# Side-chain replacements in a minibinder against 5-formyltetrahydrofolate cyclo-ligase

The target was 5-formyltetrahydrofolate cyclo-ligase from Hyphomicrobiales, an enzyme of folate metabolism.

Target sequence: MAVASDPAATIRADMTTETDTTTKNQLRAAALARRDGLSIAARQHAVDGFLRHGVEWFEPAGRIVSGYWPIRSEADPRPLIEGARAAGATIALPVLVDAETLRFRRWEAGAELHPAGFGTVGPSADAPFVMPDVILLPLAAFDRRGHRIGYGKGHYDRAVAAIFASGARPLLVGLAFAVQEVDKVPFETHDIPLDYILTEAERITALKSG

The starting design was a 72-residue minibinder that met the target with two helices.

Starting sequence: GKSEEELEEIVEKFLENYKEILEYFKEQVKIILKWAEKTGDIEQAEKYLEFAVEMFFDEYEELVATLEVYLQ

Predicted structure:
Amino acid sequence: MAVASDPAATIRADMTTETDTTTKNQLRAAALARRDGLSIAARQHAVDGFLRHGVEWFEPAGRIVSGYWPIRSEADPRPLIEGARAAGATIALPVLVDAETLRFRRWEAGAELHPAGFGTVGPSADAPFVMPDVILLPLAAFDRRGHRIGYGKGHYDRAVAAIFASGARPLLVGLAFAVQEVDKVPFETHDIPLDYILTEAERITALKSG
Amino acid sequence: GKSEEELEEIVEKFLENYKEILEYFKEQVKIILKWAEKTGDIEQAEKYLEFAVEMFFDEYEELVATLEVYLQ
């Protein structure tokens, strides 16, 4: 609860919040421009880089691994999640259950994608909800501390926060191209950073004490 | 200053990314229409289409925002 006796603190908080939003929008646009500047061939070649790390490092056997269905020039997780499935993982995909709430449904090999509502596609509505052990996340920009900028809707931020509030601790892995790195993502102390960022060039372990 | 060749490259990248947004939208519509044919639920299909249209415009606006970055 805010202390209402200090209007100067309220004004500074408002200005800081608005400045951080503008900075995030600028960083997002710049990083997306760099991603969109990659040719289709370069993005396809990057899949070999993602796979060079293999799937065994997050120990997929017997675990639930969430991917996502890539949009536009996003780094494509599908070869990684099929590798995880072959190694014994159960695969999940995210769905929006309302305009704000993202959950995960089990996705069987070869299963047809259905409309999931709210502009997404995903597993059939008959597929059970599951809690992932590993979440592969899309992002627009990232830094080495594991902070990320998404697409402005906050779906993953809210989903991860809710999962952590429930006591679950999935491994959070951002999938991105190296060109999406920025020096510093603005963050708040309650933000939950990624554990790793996987790019075509390297697997980055997040420096969370920053 | 951008050269004529650099400006052409920027426009071509914009168009390539726009086509990818269109291809994603087209795939969403196909999935929705196939689903509607199977279920007969036209009212829900219209809601799904409205969301797909919203996503298309969100992606387009984001792409336009990146154009300013290319032209810097």

The site on the target included a helical stretch from Ala29 to Arg43, a loop carrying Ile71 and Arg72, and a segment of strands and loops from Glu112 to Val121. All structures and binding outcomes here were computed, and none was measured. Each variant was built on, and compared with, the best design so far, called the template.

## 1. Tyr24Asp

Taken alone, Tyr24Asp was predicted to bind about as tightly as the template. In helix 1 of the binder, Tyr24 lay against target Ile71. Aspartate kept that contact and added a hydrogen bond to the backbone of target Arg72, which may have offset the loss of the ring. The template kept tyrosine.

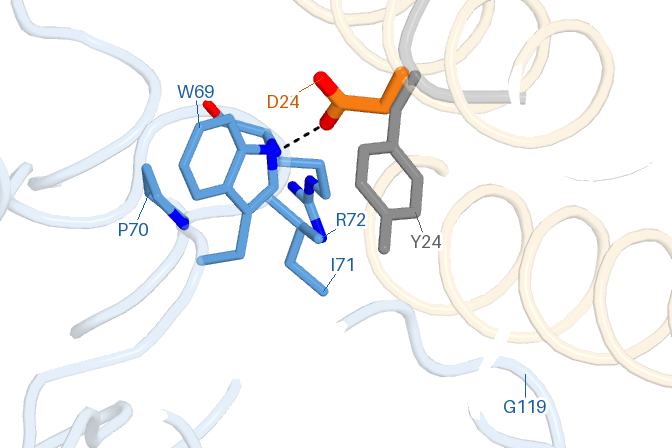
Tyr24Asp, with the old side chain in gray, the new one in orange, and target residues including Ile71 and Arg72 in blue. Only one of the repeated predictions is pictured each time, with dashes for its possible hydrogen bonds; some don't hold up in repeat predictions, and the text doesn't count them.

## 2. Tyr24Glu and Tyr48Met

As a variant of the template, Tyr24Glu with Tyr48Met was a far weaker predicted binder. Binder Tyr24 had rested on target Ile71, and Tyr48, in helix 2, on target Pro115 and Gly117. The variant could not be placed reliably on the target. Removing two rings may have loosened both patches, but neither replacement could be blamed alone, and both were dropped.

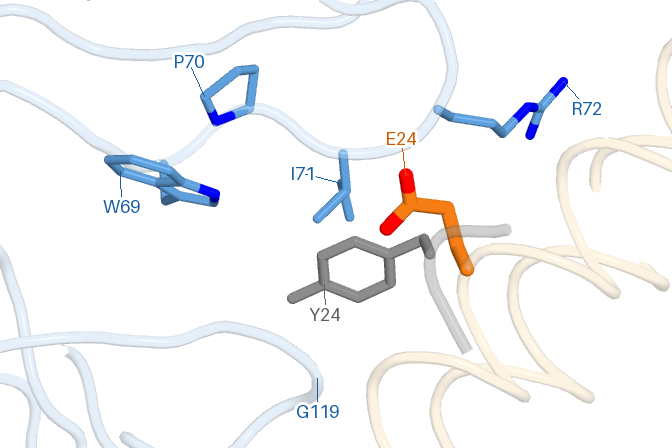
Tyr24Glu beside target Trp69, Pro70, Ile71 and Arg72.

## 3. Ala52Ser

With Ala52Ser in place, the modelled binder engaged the target about as well as the template did. Both side chains at this helix 2 position only grazed target Gly119, so the added hydroxyl apparently had little to act on. Alanine stayed.

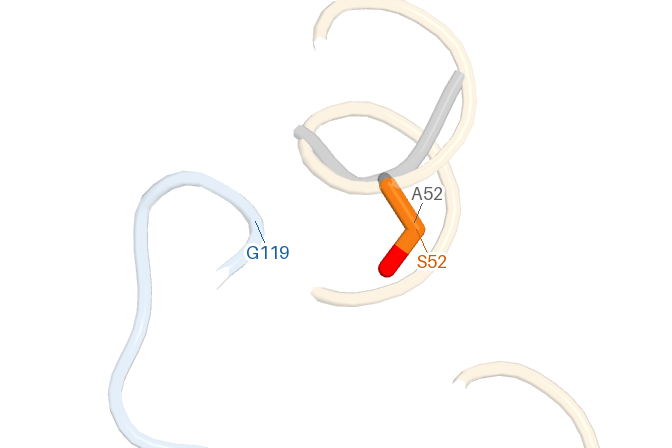
Ala52Ser beside target Gly119.

## 4. Asn17Arg and Phe51Leu

In the calculations, Asn17Arg with Phe51Leu appeared to compromise binding severely. Binder Asn17, in helix 1, had touched target Asp36 and hydrogen-bonded to its backbone, while Phe51, in helix 2, had leaned on target Phe118. No dependable arrangement of the new complex emerged. A long cation near target Arg72 and a smaller side chain against target Phe118 were both possible causes. Neither replacement was kept.

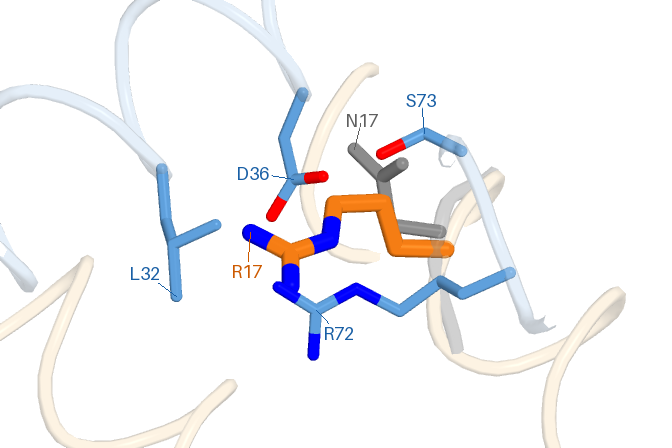
Asn17Arg, overlaid on the template's pose, near target Leu32, Asp36 and Arg72.

## 5. Tyr70Lys

Following Tyr70Lys, predicted binding was essentially unaltered. Near the end of helix 2, binder Tyr70 had rested on target Ala33 and hydrogen-bonded to its backbone. Lysine preserved the packing, plausibly through its methylene groups, but lost the bond, which therefore seemed to contribute little. The template did not change.

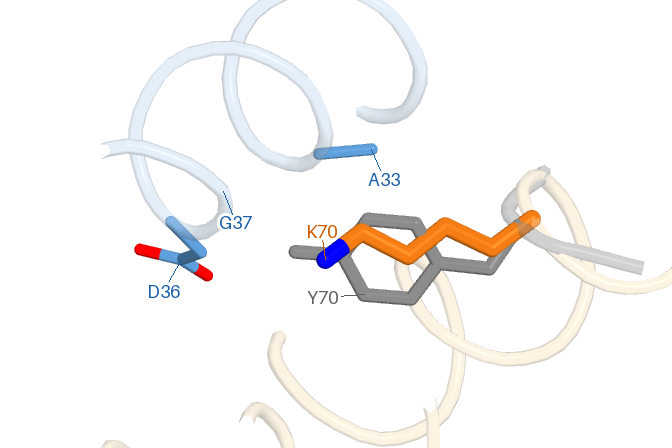
Tyr70Lys with target Ala33, Asp36 and Gly37.

## 6. Tyr70His

Computed affinity following Tyr70His turned out about the same. The smaller ring lost the backbone hydrogen bond and scarcely reached target Ala33. Together with the lysine result, this suggested that the interface depended little on tyrosine at this position. Histidine was not adopted.

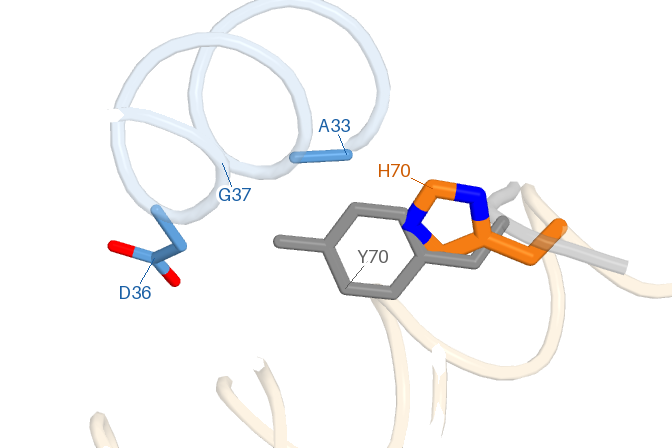
Tyr70His with target Ala33, Asp36 and Gly37.

## 7. Phe51Glu

Taken alone, Phe51Glu was expected to bind more tightly than the template. Binder Phe51 had simply packed against target Phe118. Glutamate maintained that contact, reached target Gly117 and hydrogen-bonded to the backbone of Phe118. A carboxylate can accept a bond from an exposed loop amide, which likely gave it the advantage over a phenyl ring. This variant became the template.

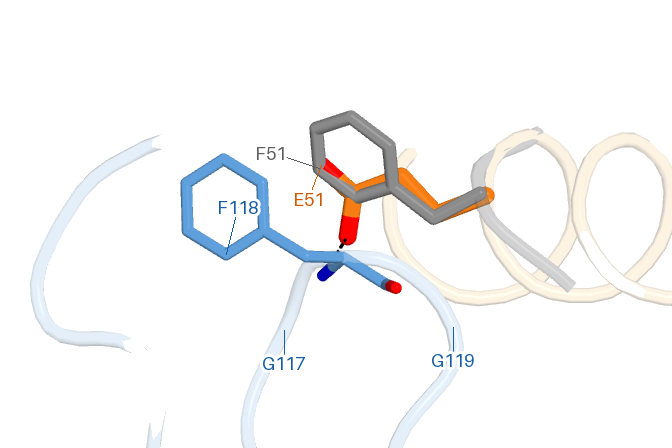
Phe51Glu next to target Gly117, Phe118 and Gly119.

## 8. Gln28Asn

As a variant of the template, Gln28Asn was modelled as a roughly equal binder. From helix 1, both amides formed a hydrogen bond to the backbone of target Gly119, so the interaction seemed to tolerate a side chain one carbon shorter. Glutamine was retained.

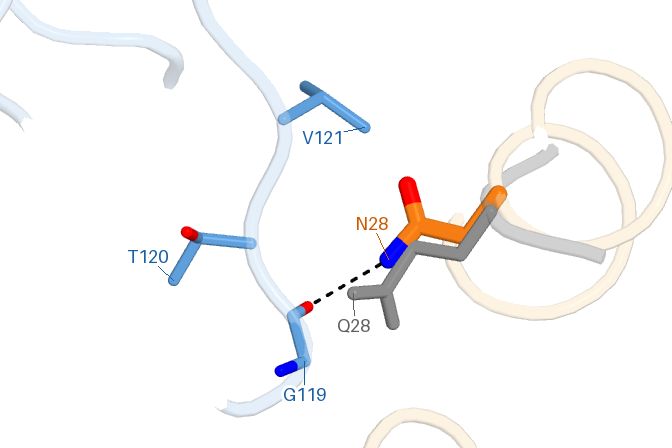
Gln28Asn next to target Gly119, Thr120 and Val121.

## 9. Ile31Leu

With Ile31Leu in place, predicted engagement of the target was about as good as the template's. Binder Ile31, in helix 1, sat against target Leu113, His114 and Val121. Leucine covered these and target Pro115, while binder Tyr24 gained a hydrogen bond to the backbone of target Gly119. The extra contacts brought no evident benefit, and isoleucine stayed.

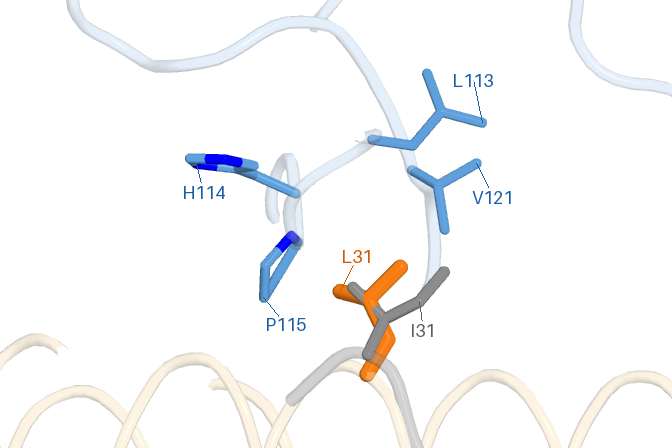
Ile31Leu among target Leu113, His114, Pro115 and Val121.

## 10. Asn17Tyr

In the model, Asn17Tyr appeared to weaken binding. Tyrosine still touched target Asp36 but gave up asparagine's bond to its backbone. Binder Lys13 lost contact with target Gly37, binder Thr66 left target Leu32, and binder Glu20 came close to the like charge of target Asp36. The bulky ring may have shifted the surrounding interface, and it was not carried forward.

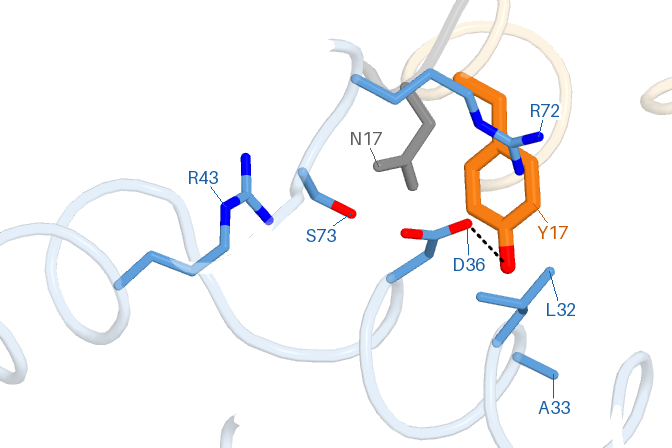
Asn17Tyr near target Leu32, Asp36, Arg43 and Arg72.

## 11. Lys13Asp and Thr66Ile

Following Lys13Asp and Thr66Ile, computed binding was reduced. In helix 1, binder Lys13 had reached target Gly37, whereas aspartate found no lasting partner. In helix 2, Thr66 had touched target Leu32 and Ala33, and isoleucine held only Leu32. A new hydrogen bond from binder Asn17 to target Arg72 did not compensate. Either lost contact, or the added negative charge near target Asp36, could have been responsible. The pair was set aside.

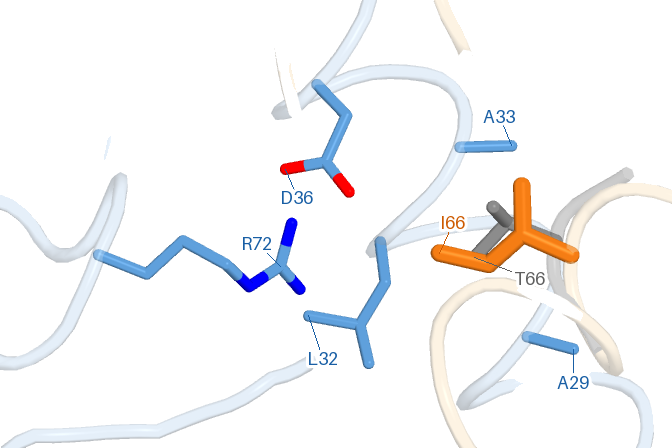
Thr66Ile near target Ala29, Leu32, Ala33 and Asp36.

## 12. Asn17Leu

Predicted affinity following Asn17Leu turned out higher. Leucine lay against target Asp36 without asparagine's backbone hydrogen bond, but binder Lys13 now bonded to that backbone, and binder Thr66 both touched and hydrogen-bonded to Asp36. In exchange, binder Glu62 and Thr66 left target Leu32, and binder Val69 left target Ala30.

Tyrosine had lost the same bond and fared worse, so the difference probably lay in fit: a medium-sized nonpolar side chain may have let its neighbours settle around target Asp36. Leu17 joined Glu51 in the template.

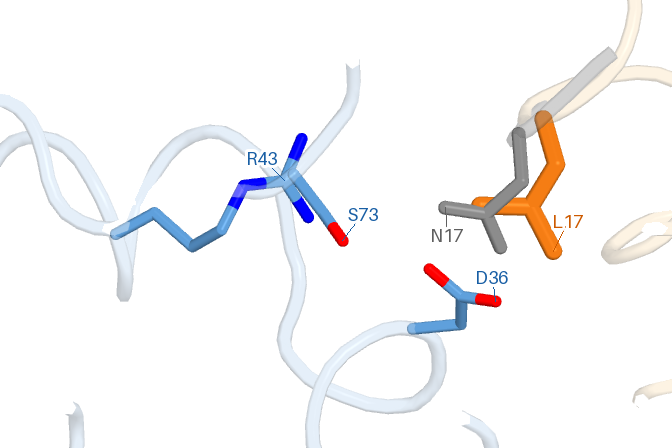
Asn17Leu near target Asp36, Arg43 and Ser73.

## 13. Ile21Leu and Tyr70Trp

Taken together, Ile21Leu and Tyr70Trp were predicted to give tighter binding than the template. Binder Ile21, in helix 1, had pressed against target Arg72. Leucine only brushed it, while binder Glu59 gained packing there. Tryptophan kept tyrosine's hydrogen bond to the backbone of target Ala33, lost one that this template made to target Gly37, and moved its packing from Ala33 to Asp36.

The larger ring may have suited the target's helical stretch, or leucine may have made room for binder Glu59. Neither replacement was tested alone, and both entered the template.

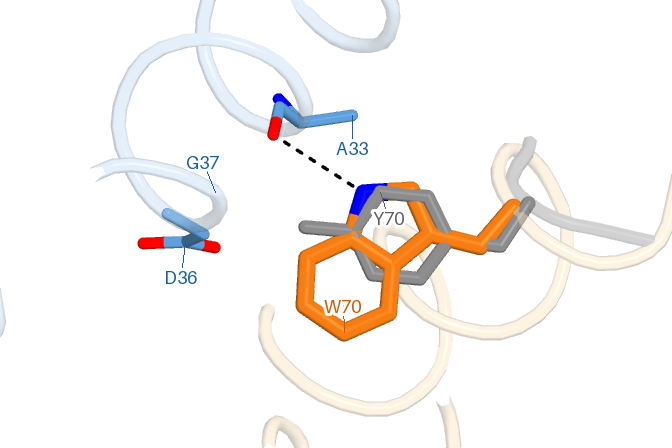
Tyr70Trp with target Ala33, Asp36 and Gly37.

## 14. Glu51Phe

As a variant of the template, Glu51Phe was a weaker predicted binder. The restored ring still met target Phe118 but could not make glutamate's backbone hydrogen bond. A salt bridge from binder Asp58 to target Lys153 and a contact from binder Leu63 to target Arg72 appeared without making up the loss. This reversal of variant 7 again pointed to the value of the backbone bond, and glutamate remained.

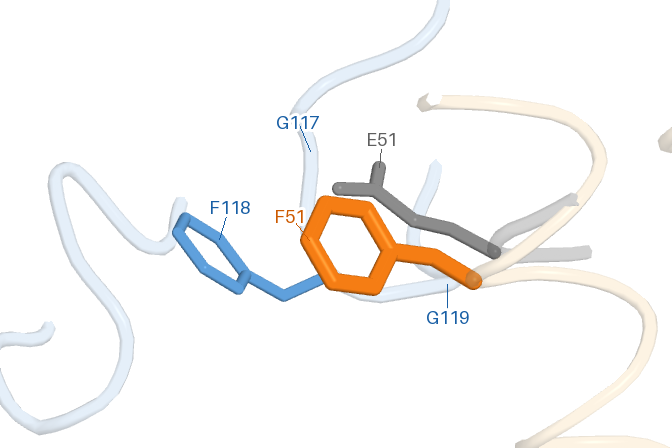
Glu51Phe next to target Gly117, Phe118 and Gly119.

## 15. Glu20Tyr and Lys34His

With Glu20Tyr and Lys34His in place, modelled engagement was far worse than the template's. Binder Glu20 had rested on target Ile40 and formed a salt bridge with target Arg43, whereas tyrosine made no consistent contact. Binder Lys34 had formed a salt bridge with target Glu112, which histidine reduced to a hydrogen bond. Binder Leu63 again reached target Arg72. Losing charge pairs at separate points along helix 1 was the likely cause, though their shares were unknown. Both replacements were discarded.

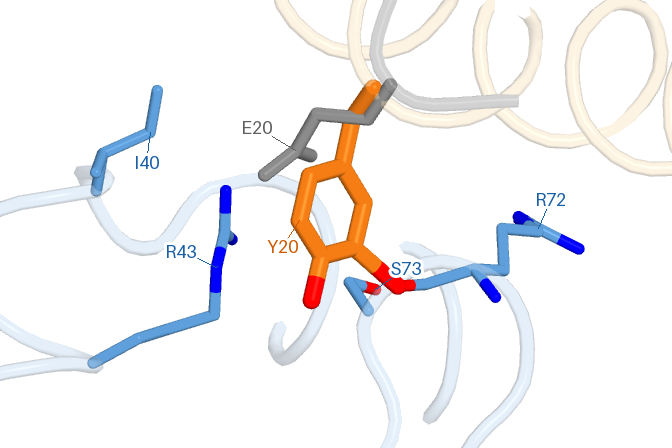
Glu20Tyr near target Ile40, Arg43 and Arg72.

## 16. Tyr48Asp and Ala52Ser

In the predictions, Tyr48Asp with Ala52Ser appeared to compromise binding. Binder Tyr48 had covered target Pro115 and Gly117, but aspartate hardly reached Pro115. Serine, like alanine, only skimmed target Gly119, and the contact between binder Leu63 and target Arg72 recurred. Because Ala52Ser had been neutral on an earlier template, the likelier cause was the missing ring, a good partner for proline and glycine surfaces. The template stood.

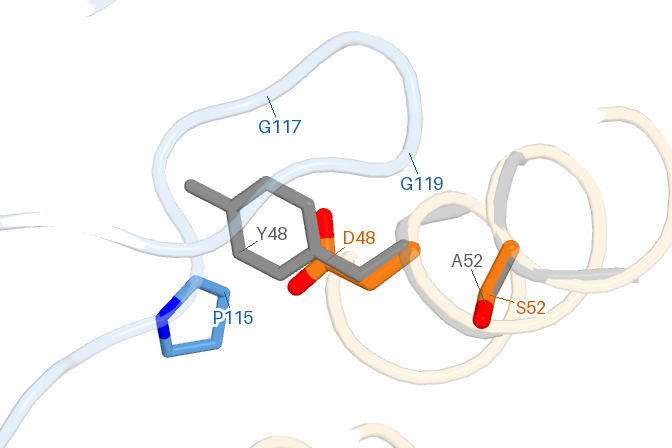
Tyr48Asp and Ala52Ser beside target Pro115, Gly117 and Gly119.

## 17. Glu20Leu and Trp35Val

Following Glu20Leu and Trp35Val, predicted binding was greatly reduced. Leucine lost glutamate's packing on target Ile40 and its salt bridge to Arg43, only grazing target Arg43 and Arg72. Farther along helix 1, valine kept tryptophan's contacts with target His114 and Pro115, but binder Ile32 left Pro115 and binder Tyr48 left target Gly117. Binder Leu63 once more touched target Arg72. The lost charge pair and the looser packing could both have contributed, and neither replacement was kept.

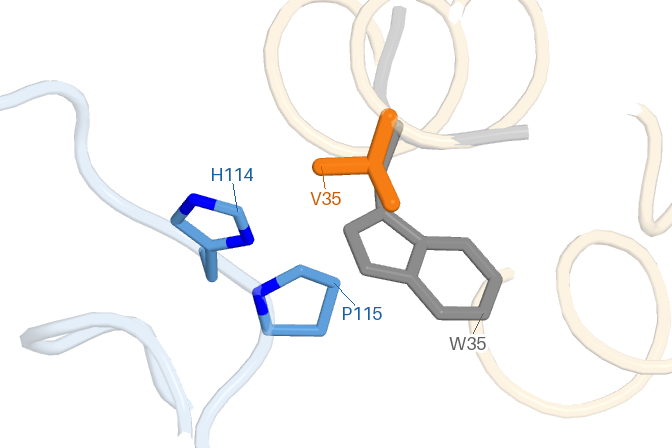
Trp35Val beside target His114 and Pro115.

## The best design and what the predictions favored

The best design was variant 13, which carried Asn17Leu, Ile21Leu, Phe51Glu and Tyr70Trp. It was predicted to bind far better than the start, and its interface was modelled with confidence.

Final sequence: GKSEEELEEIVEKFLELYKELLEYFKEQVKIILKWAEKTGDIEQAEKYLEEAVEMFFDEYEELVATLEVWLQ

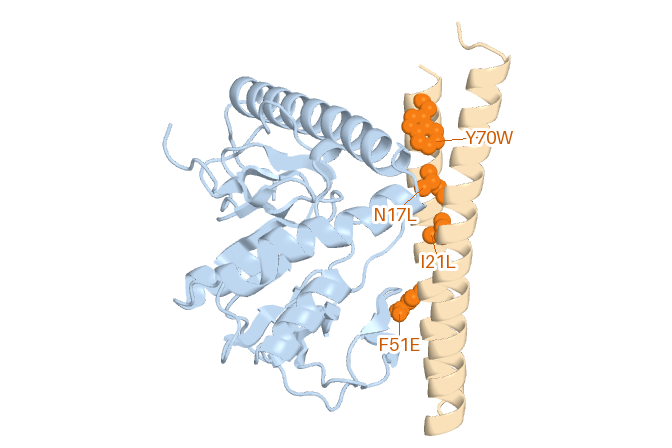
The whole final complex, with the target in pale blue, the binder in pale orange and the side chains that differ from the start as orange spheres.

Along the target's Glu112 to Val121 segment, the predictions favored polar partners for exposed backbone. Glutamate at binder position 51, bonded to target Phe118, was the best-supported preference, and either amide at position 28 served target Gly119. Binder Ile31, Ile32, Trp35 and Tyr48 covered the surface around target Pro115. Leucine did as well at 31, while variants lacking the ring at 35 or 48 fared worse, always alongside a second replacement.

At the target's helical stretch, the models favored leucine at binder position 17 over asparagine or bulky tyrosine, with binder Thr66 and Trp70 also meeting target Asp36. Position 70 was tolerant, and tryptophan's gain was seen only together with Leu21. In the middle of the site, binder Tyr24 and Met55 rested on target Ile71, although aspartate was also accepted at 24.

The favored design matched the target's charges as well, pairing binder Glu20 with target Arg43, Lys34 with target Glu112, and the untested Glu59 with target Arg72. Both paired variants that removed Glu20 fell far behind. Overall, the predictions favored keeping that acid and the aromatic cover on target Pro115, and avoiding tyrosine at binder position 17 and phenylalanine at 51.